# Mutating a minibinder against a MIP18 family-like domain-containing protein

Target, a MIP18 family-like domain-containing protein: MNTSKNDEKPDAREGIVHSSIPPEEVARLSDDIISALKTVYDPEIPADIFELGLIYKVDIEDDRMVKIMMTLTAPGCPVAGEMPGWVENAVGSVEGVSGVQVEMTFDPPWTPDRMSEEAQVSIGWY

Starting minibinder: MSLRELLAELFRRVFPGDPEEIERLAAEVLERARREGRIDMVINHLRNFIASSRIYAERKPENFERMKRLLEELEAAR

The two are predicted to dock like this:
């Protein structure tokens, strides 16, 4: 399904799959997952991974498995191997989540113009 | 604002923010974590924050040390 008229970048909120989960519970899960992602920090830029635009897609499956497609600010980051674990740990703490799968991708590559205004303020970028 | 949102706000302020604001937010996080029975959740996120951001500690050493003290307070309150 075409998820967004914003062709320039993925939007994590638009990847949420409609399921047998009640709509109010899907909304609560979505909000809590996004809030959890905002607590995970990038080791190369001191801002959270959601505000940096590193999350490309979030899918909540019927069995409440959460699938996250995401990237890194640079493919050669020395701690890149730890990032999936931090994301799994944070999202897995959300009530009602049965499991978390993180897929790393570099297509499209991340660019700084994906940063929100919140991230720019956090790092002193103007 | 949910407790996760409050925690995210605290983390967002560590490097640009004033020590007084960090103290207020940290104290509020501790109080709410205790009141809501969610200390382990906050410890989980705070450990991740400290591990992932420690290379920036010298940018705001007082604020970063407050985060480490918050972790100690939460661990003691478990």
């Amino acid at each position: 399904m075409n998820t967004s008229k914003n062709d320039e970048k993925p939007d994590a909120r638009e990847g949420i799959v409609h399921s047998s989960i009640p709509p109010e519970e899907v909304a609560r899960l979505s909000d809590d997952i996004i809030s959890a992602l905002k607590t995970v920090y990038d080791p190369e830029i001191p801002a959270d991974i959601f505000e940096l635009g590193l999350i490309y897609k979030v899918d909540i499956e019927d069995d409440r498995m959460v699938k996250i497609m995401m990237t890194l600010t640079a493919p050669g980051c020395p701690v890149a191997g730890e990032m999936p674990g931090w994301v799994e740990n944070a999202v897995g703490s959300v009530e009602g989540v049965s499991g978390v799968q993180v897929e790393m991708t570099f297509d499209p590559p991340w660019t700084p113009d994906r940063m929100s205004e919140e991230a720019q303020v956090s790092i002193g970028w103007y | 604002m949910s407790l996760r949102e409050l925690l995210a706000e605290l983390f967002r302020r560590v490097f640009p923010g004033d020590p007084e604001e960090i103290e207020r937010l940290a104290a509020e996080v501790l109080e709410r974590a205790r009141r809501e029975g969610r200390i382990d959740m906050v410890i989980n996120h705070l450990r991740n924050f400290i591990a992932s951001s420690r290379i920036y500690a010298e940018r705001k050493p007082e604020n970063f040390e407050r985060m480490k003290r918050l972790l100690e307070e939460l661990e003691a309150a478990r």

Every structure and outcome here is a computed prediction of the interface, not a laboratory measurement.

## 1. S52L/Y56M

Both mutations lie in the binder's third helix. Ser52 rests against the target's Tyr41 and Trp86, while Tyr56 lines the target loop from Pro43 to Pro46 and hydrogen-bonds to its backbone.

With S52L/Y56M, the predicted affinity of the binder for the target falls sharply, and no reliable binding arrangement emerges. Leucine may crowd the aromatic rings, and methionine cannot replace the hydroxyl's bonds, but this mutant cannot separate the effects. The starting design remains the parent sequence.

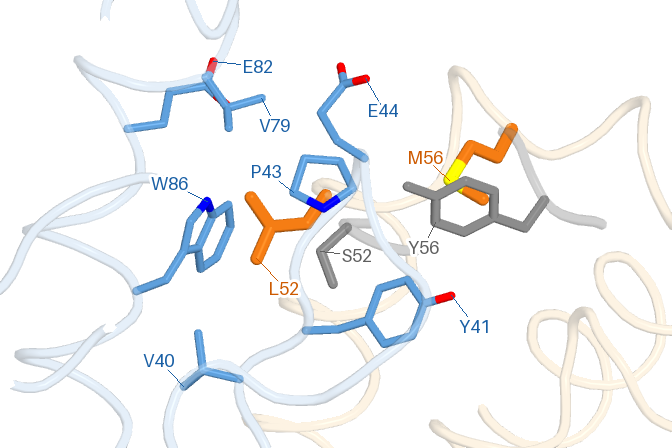
S52L/Y56M near target Tyr41, Pro43, Glu44 and Trp86, with old side chains in gray, new ones in orange and target residues in blue. These views use one predicted model apiece and draw its polar contacts as dashes; a bond that most other predictions lack is treated as absent in the text.

## 2. R4Y

Arg4, in the binder's first helix, touches the target's Ser35, Ala36 and Val94 and hydrogen-bonds to both the side chain and backbone of Ser93.

What R4Y does to predicted binding is weaken it. Tyrosine reaches target Asp32 and keeps the bond to the Ser93 backbone, but farther along, binder Phe11, Arg12 and Phe15 lose contacts with the target loop. The rigid ring may shift how the helix sits. Arg4 stays.

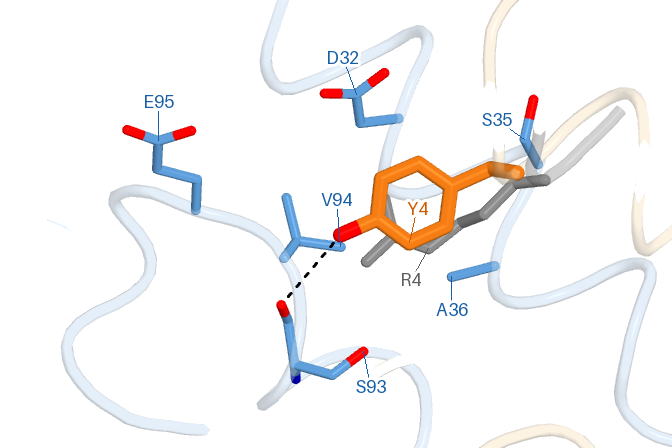
R4Y beside target Asp32, Ser35, Ser93 and Val94.

## 3. S52P

This mutant changes only binder Ser52, the neighbor of target Tyr41 and Trp86.

Judged against the parent sequence, S52P confers essentially no change in predicted binding. Proline keeps the Trp86 contact, although the Tyr41 contact and some of binder Tyr56's hydrogen bonds disappear. Proline usually strains a helix, so its compactness may be what makes it tolerable. It is not adopted.

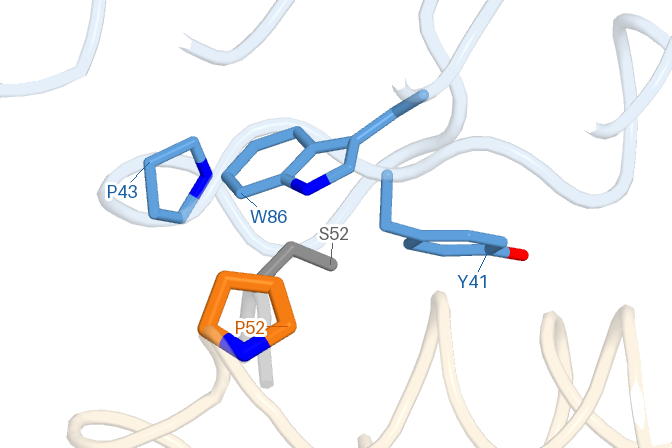
S52P with target Tyr41, Pro43 and Trp86.

## 4. H45L

His45, in the binder's third helix, lies against target Ala36, Thr39 and Ala90 and forms a hydrogen bond with Thr39.

With H45L, the computed affinity rises greatly. Leucine touches Ala90, while the Thr39 bond goes, as does binder Asn44's bond to the backbone of target Asn89. Fewer contacts do not explain a gain, but this methyl-rich patch plausibly prefers a nonpolar side chain to a polar ring that must shed water. This mutant becomes the parent sequence.

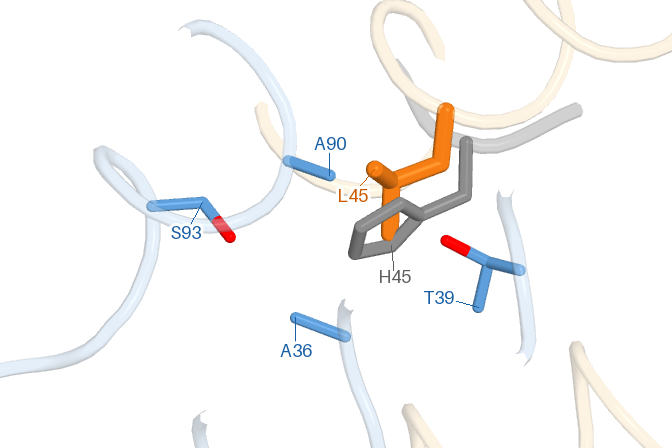
H45L among target Ala36, Thr39, Ala90 and Ser93.

## 5. S2R/R4P

Binder Ser2, just ahead of the first helix, has no lasting contact with the target. Arg4 sits against target Ser35, Ala36 and Val94 and bonds to Ser93.

What S2R/R4P does to modelled binding is strengthen it. Arg2 forms a salt bridge with target Asp32, despite lying near the positive Arg28, and Pro4 also touches Asp32. Binder Ser53 and Arg59 gain contacts with the target loop, while Phe11 and Phe15 lose theirs. The charge pair may help, and proline often suits a helix's first turn, but neither mutation is tested alone. Both are carried forward.

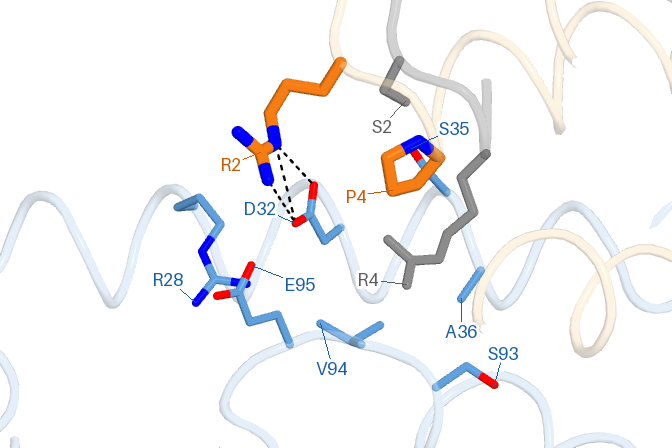
S2R/R4P near target Arg28, Asp32, Ser35 and Ser93.

## 6. L45M/S52Y

In the current parent sequence, Leu45 meets target Ala36, Ala90 and Ser93. Ser52 nestles against target Val40, Tyr41 and Trp86 and hydrogen-bonds to the Tyr41 backbone.

Judged against the parent sequence, L45M/S52Y confers greatly diminished predicted binding, with no dependable placement of the binder. Tyrosine may not fit the space serine occupies, though methionine could also contribute. Both are dropped.

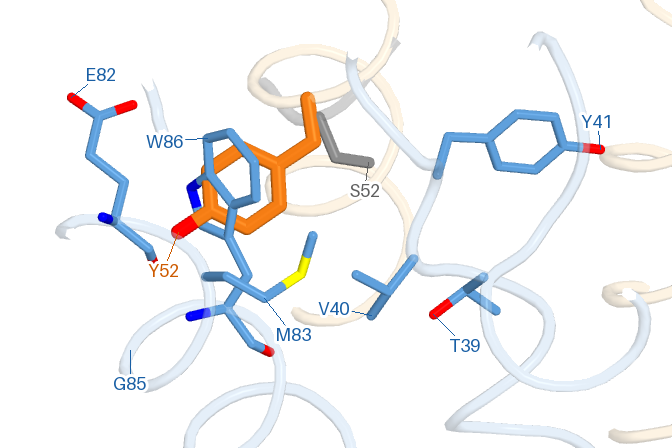
S52Y laid onto the parent's pose, near target Val40, Tyr41, Met83 and Trp86.

## 7. N44K/S52Y

Asn44, in the binder's third helix, only grazes target Asn89 and Ser93. Ser52 again starts beside target Val40, Tyr41 and Trp86.

With N44K/S52Y, the expected affinity drops steeply, and the complex is again too uncertain to interpret. Tyr52 is shared with the previous mutant, making it the likelier cause, although lysine's effect is unknown. The parent sequence is unchanged.

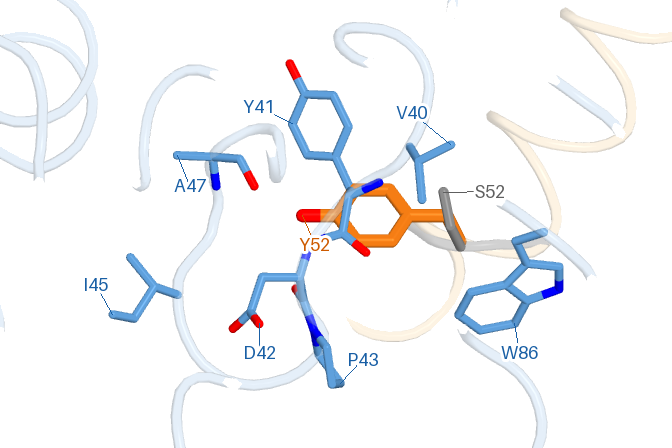
S52Y superimposed on the parent's pose, near target Val40, Tyr41, Pro43 and Trp86.

## 8. E5K

Glu5, in the binder's first helix, makes only glancing contact with target Ser35.

What E5K does to predicted binding is leave it much as it is. Lysine brushes Ser35 just as lightly. The charge reversal probably matters little because this position has no charged partner on the target. Glu5 is kept.

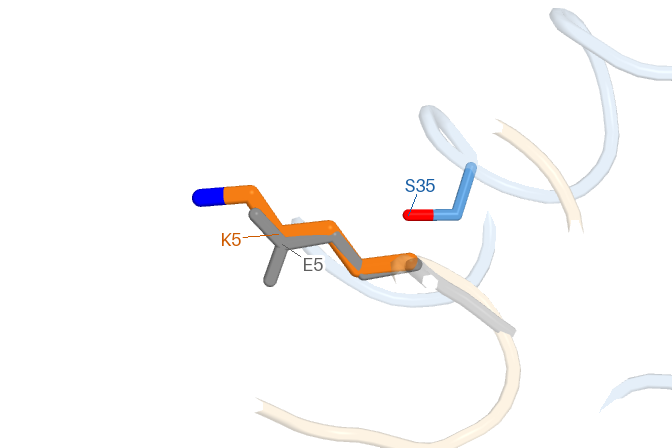
E5K next to target Ser35.

## 9. S52W

Tryptophan replaces binder Ser52, the side chain tucked against target Val40, Tyr41 and Trp86.

Judged against the parent sequence, S52W confers far weaker modelled binding, and no credible docked structure results. Here position 52 alone is responsible. Leucine, tyrosine and tryptophan all accompany a lost pose while proline is tolerated, which suggests a size limit. Ser52 stays.

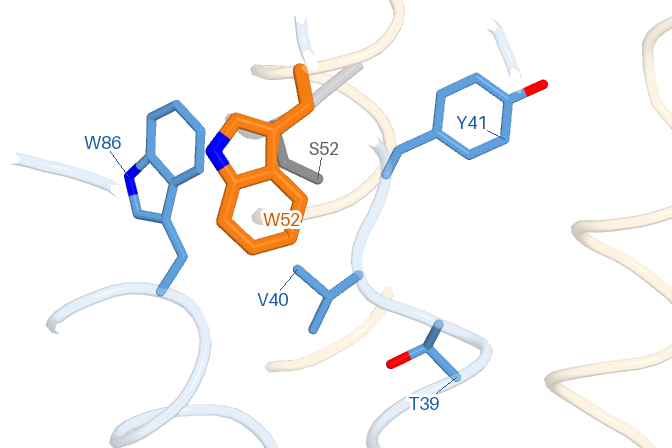
S52W with target Thr39, Val40, Tyr41 and Trp86.

## 10. R59V

Arg59, late in the binder's third helix, leans on target Pro46.

With R59V, the predicted affinity falls. Valine makes no consistent target contact, and binder Ala8 loses touch with target Lys38. Valine is probably too short to reach Pro46, and its branching near the backbone is less suited to a helix. Arg59 is retained.

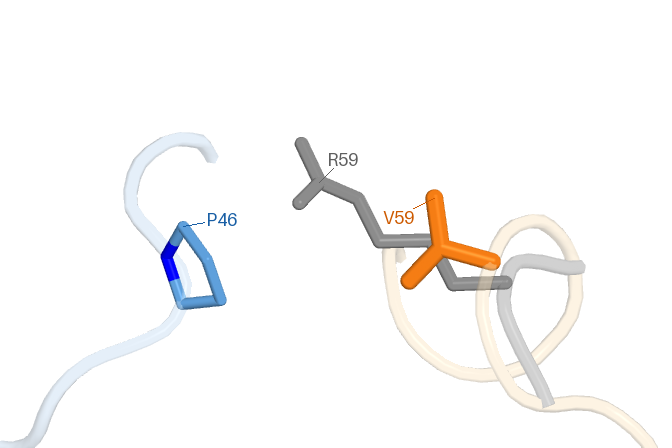
R59V near target Pro46.

## 11. S53T

Ser53, in the binder's third helix, touches target Tyr41.

What S53T does to computed binding is strengthen it. Threonine keeps that contact. In the binder's first helix, Leu7 now meets target Thr39, Phe11 regains Tyr41, and the Arg12 backbone bonds to Tyr41. Binder Asn48 and Ser52 lose their hydrogen bonds to the target backbone. The added methyl group may seat the helices more snugly around Tyr41. This mutant is the new parent sequence.

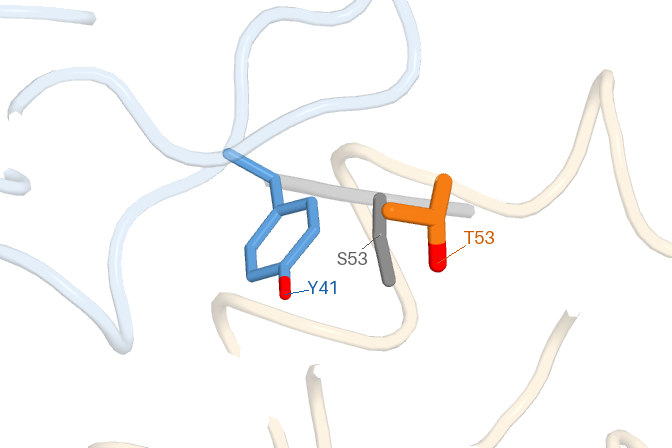
S53T against target Tyr41.

## 12. Y56F

Binder Tyr56 lies along target Pro43, Glu44 and Pro46 and hydrogen-bonds to the backbone of Pro43, Glu44 and Ile45.

Judged against the parent sequence, Y56F confers no appreciable change in predicted binding. Phenylalanine loses the hydrogen bonds but covers the loop from Pro43 to Pro46. The hydroxyl appears dispensable, perhaps because its bonds only replace those made with water. Tyr56 stays.

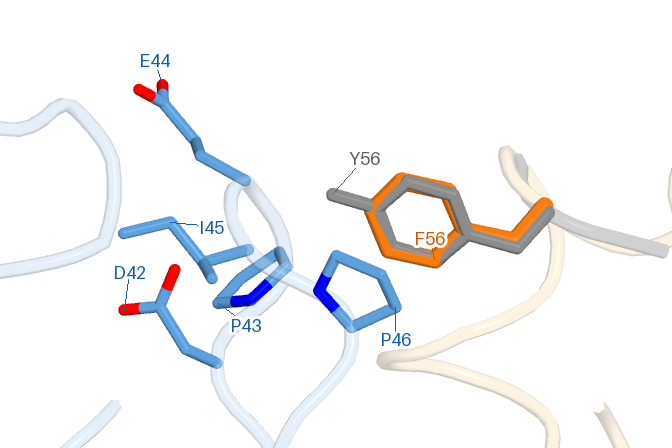
Y56F along target Pro43, Glu44, Ile45 and Pro46.

## 13. Y56N

Asparagine now replaces binder Tyr56, whose ring and hydroxyl both engage that same target loop.

With Y56N, the expected affinity stays about where it was. Asparagine bonds to the Pro43 backbone and touches Pro46, so even the ring seems optional. This tolerance points toward S52L as the main problem in the first mutant, without proving it. The parent sequence stands.

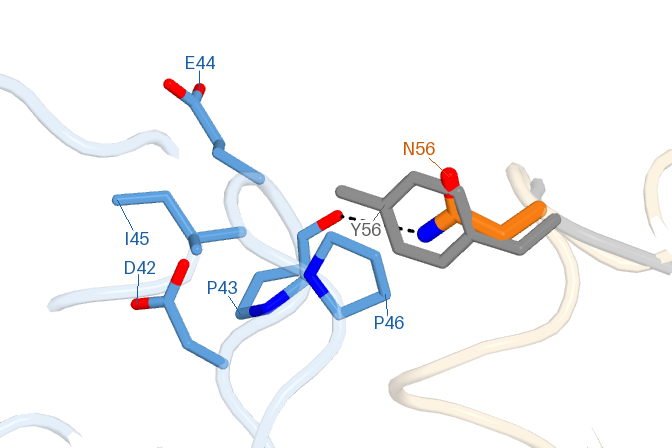
Y56N beside the target loop from Asp42 to Pro46.

## 14. T53F

Binder Thr53 rests against target Tyr41.

What T53F does to predicted binding is weaken it. Phenylalanine still touches Tyr41, and binder Phe15, Met41 and Ser52 gain target contacts, but Leu7 parts from target Thr39. A site that benefits from an extra methyl group may have to rearrange to hold a whole ring, so added contacts need not mean a better fit. Thr53 is kept.

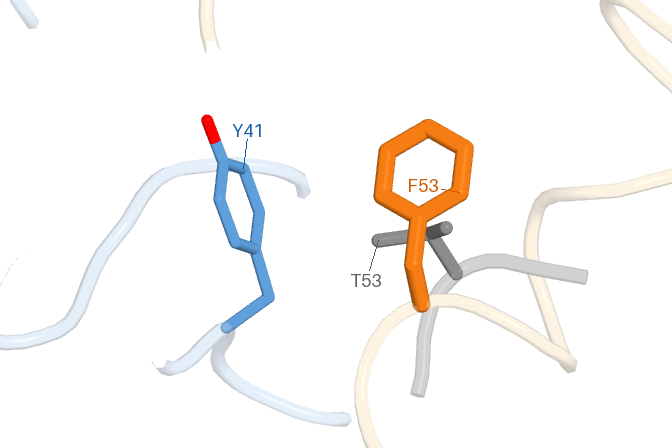
T53F beside target Tyr41.

## 15. F11Y

Phe11, in the binder's first helix, sits against target Thr39 and Tyr41.

Judged against the parent sequence, F11Y confers much poorer computed binding. Tyrosine keeps both contacts and adds a bond from its backbone to Tyr41, while binder Leu7 again loses target Thr39. These modest changes do not account for so large a drop. Possibly the hydroxyl is buried without a partner. Phe11 stays.

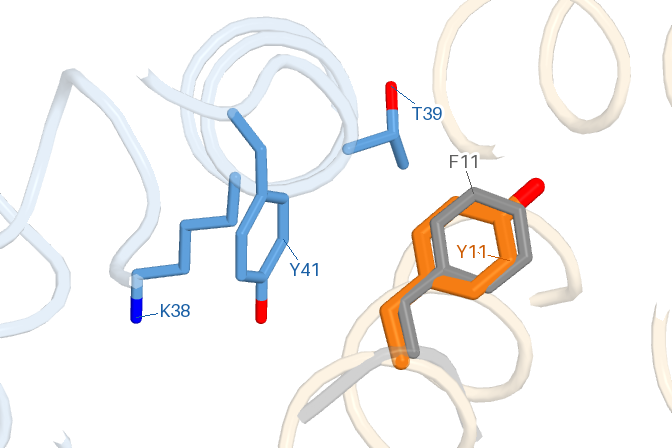
F11Y with target Lys38, Thr39 and Tyr41.

## 16. R12P

Arg12, in the binder's first helix, forms a salt bridge with target Glu118, and its backbone hydrogen-bonds to target Tyr41.

With R12P, the predicted affinity falls sharply. Proline loses both interactions and only skims Tyr41. Binder Leu7 loses target Thr39, and Arg2 loses a salt bridge it has with target Glu95. Besides removing a charge, proline this far into the helix probably distorts it. The mutation is discarded.

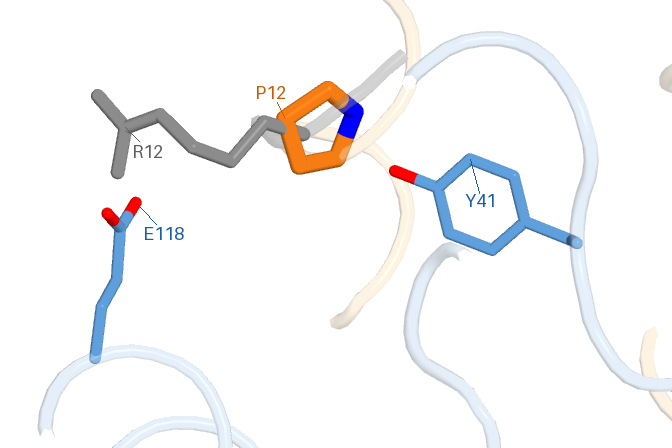
R12P near target Tyr41 and Glu118.

## What the target wants from a binder

The best design is mutant 11, which carries S2R/R4P/H45L/S53T. It has a confidently modelled interface and is predicted to bind far better than the starting design.

Final sequence: MRLPELLAELFRRVFPGDPEEIERLAAEVLERARREGRIDMVINLLRNFIASTRIYAERKPENFERMKRLLEELEAAR

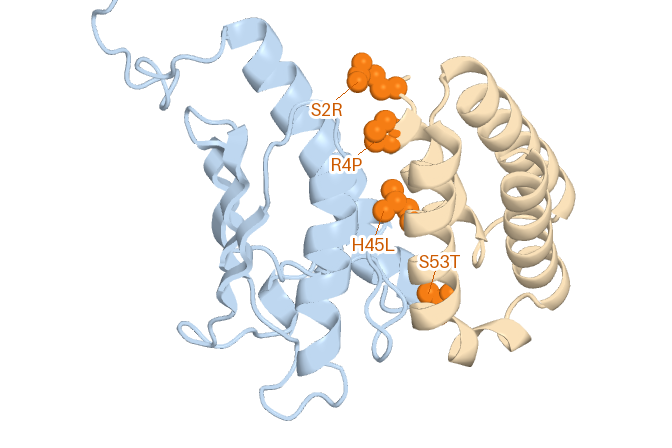
The whole final complex, with the target in pale blue, the binder in pale orange and side chains that differ from the start as orange spheres.

The predictions favor a close fit around the target's Tyr41, using binder Phe11, Phe49, Thr53 and the backbone of Arg12. Position 11 prefers phenylalanine to tyrosine, and position 53 prefers threonine to either serine or phenylalanine. Position 52, which joins Asn48 against target Trp86, should stay small. Leucine at position 45, facing target Ala90, gives the largest predicted gain.

At the edges, the predictions favor arginines that can reach acidic target residues: Arg12 for Glu118, and Arg2, introduced together with Pro4, for Asp32 and Glu95. Arginine also outperforms valine at position 59, although its contact with target Pro46 does not persist in the final model. Position 56 accepts tyrosine, phenylalanine or asparagine, and position 5 takes either charge.

The changes to avoid, by these predictions, are bulk at 52 or 53, a ring hydroxyl at 11, tyrosine at 4, valine at 59 and proline at 12. Overall, side chains of suitable size and polarity seem to matter more here than additional hydrogen bonds or contacts.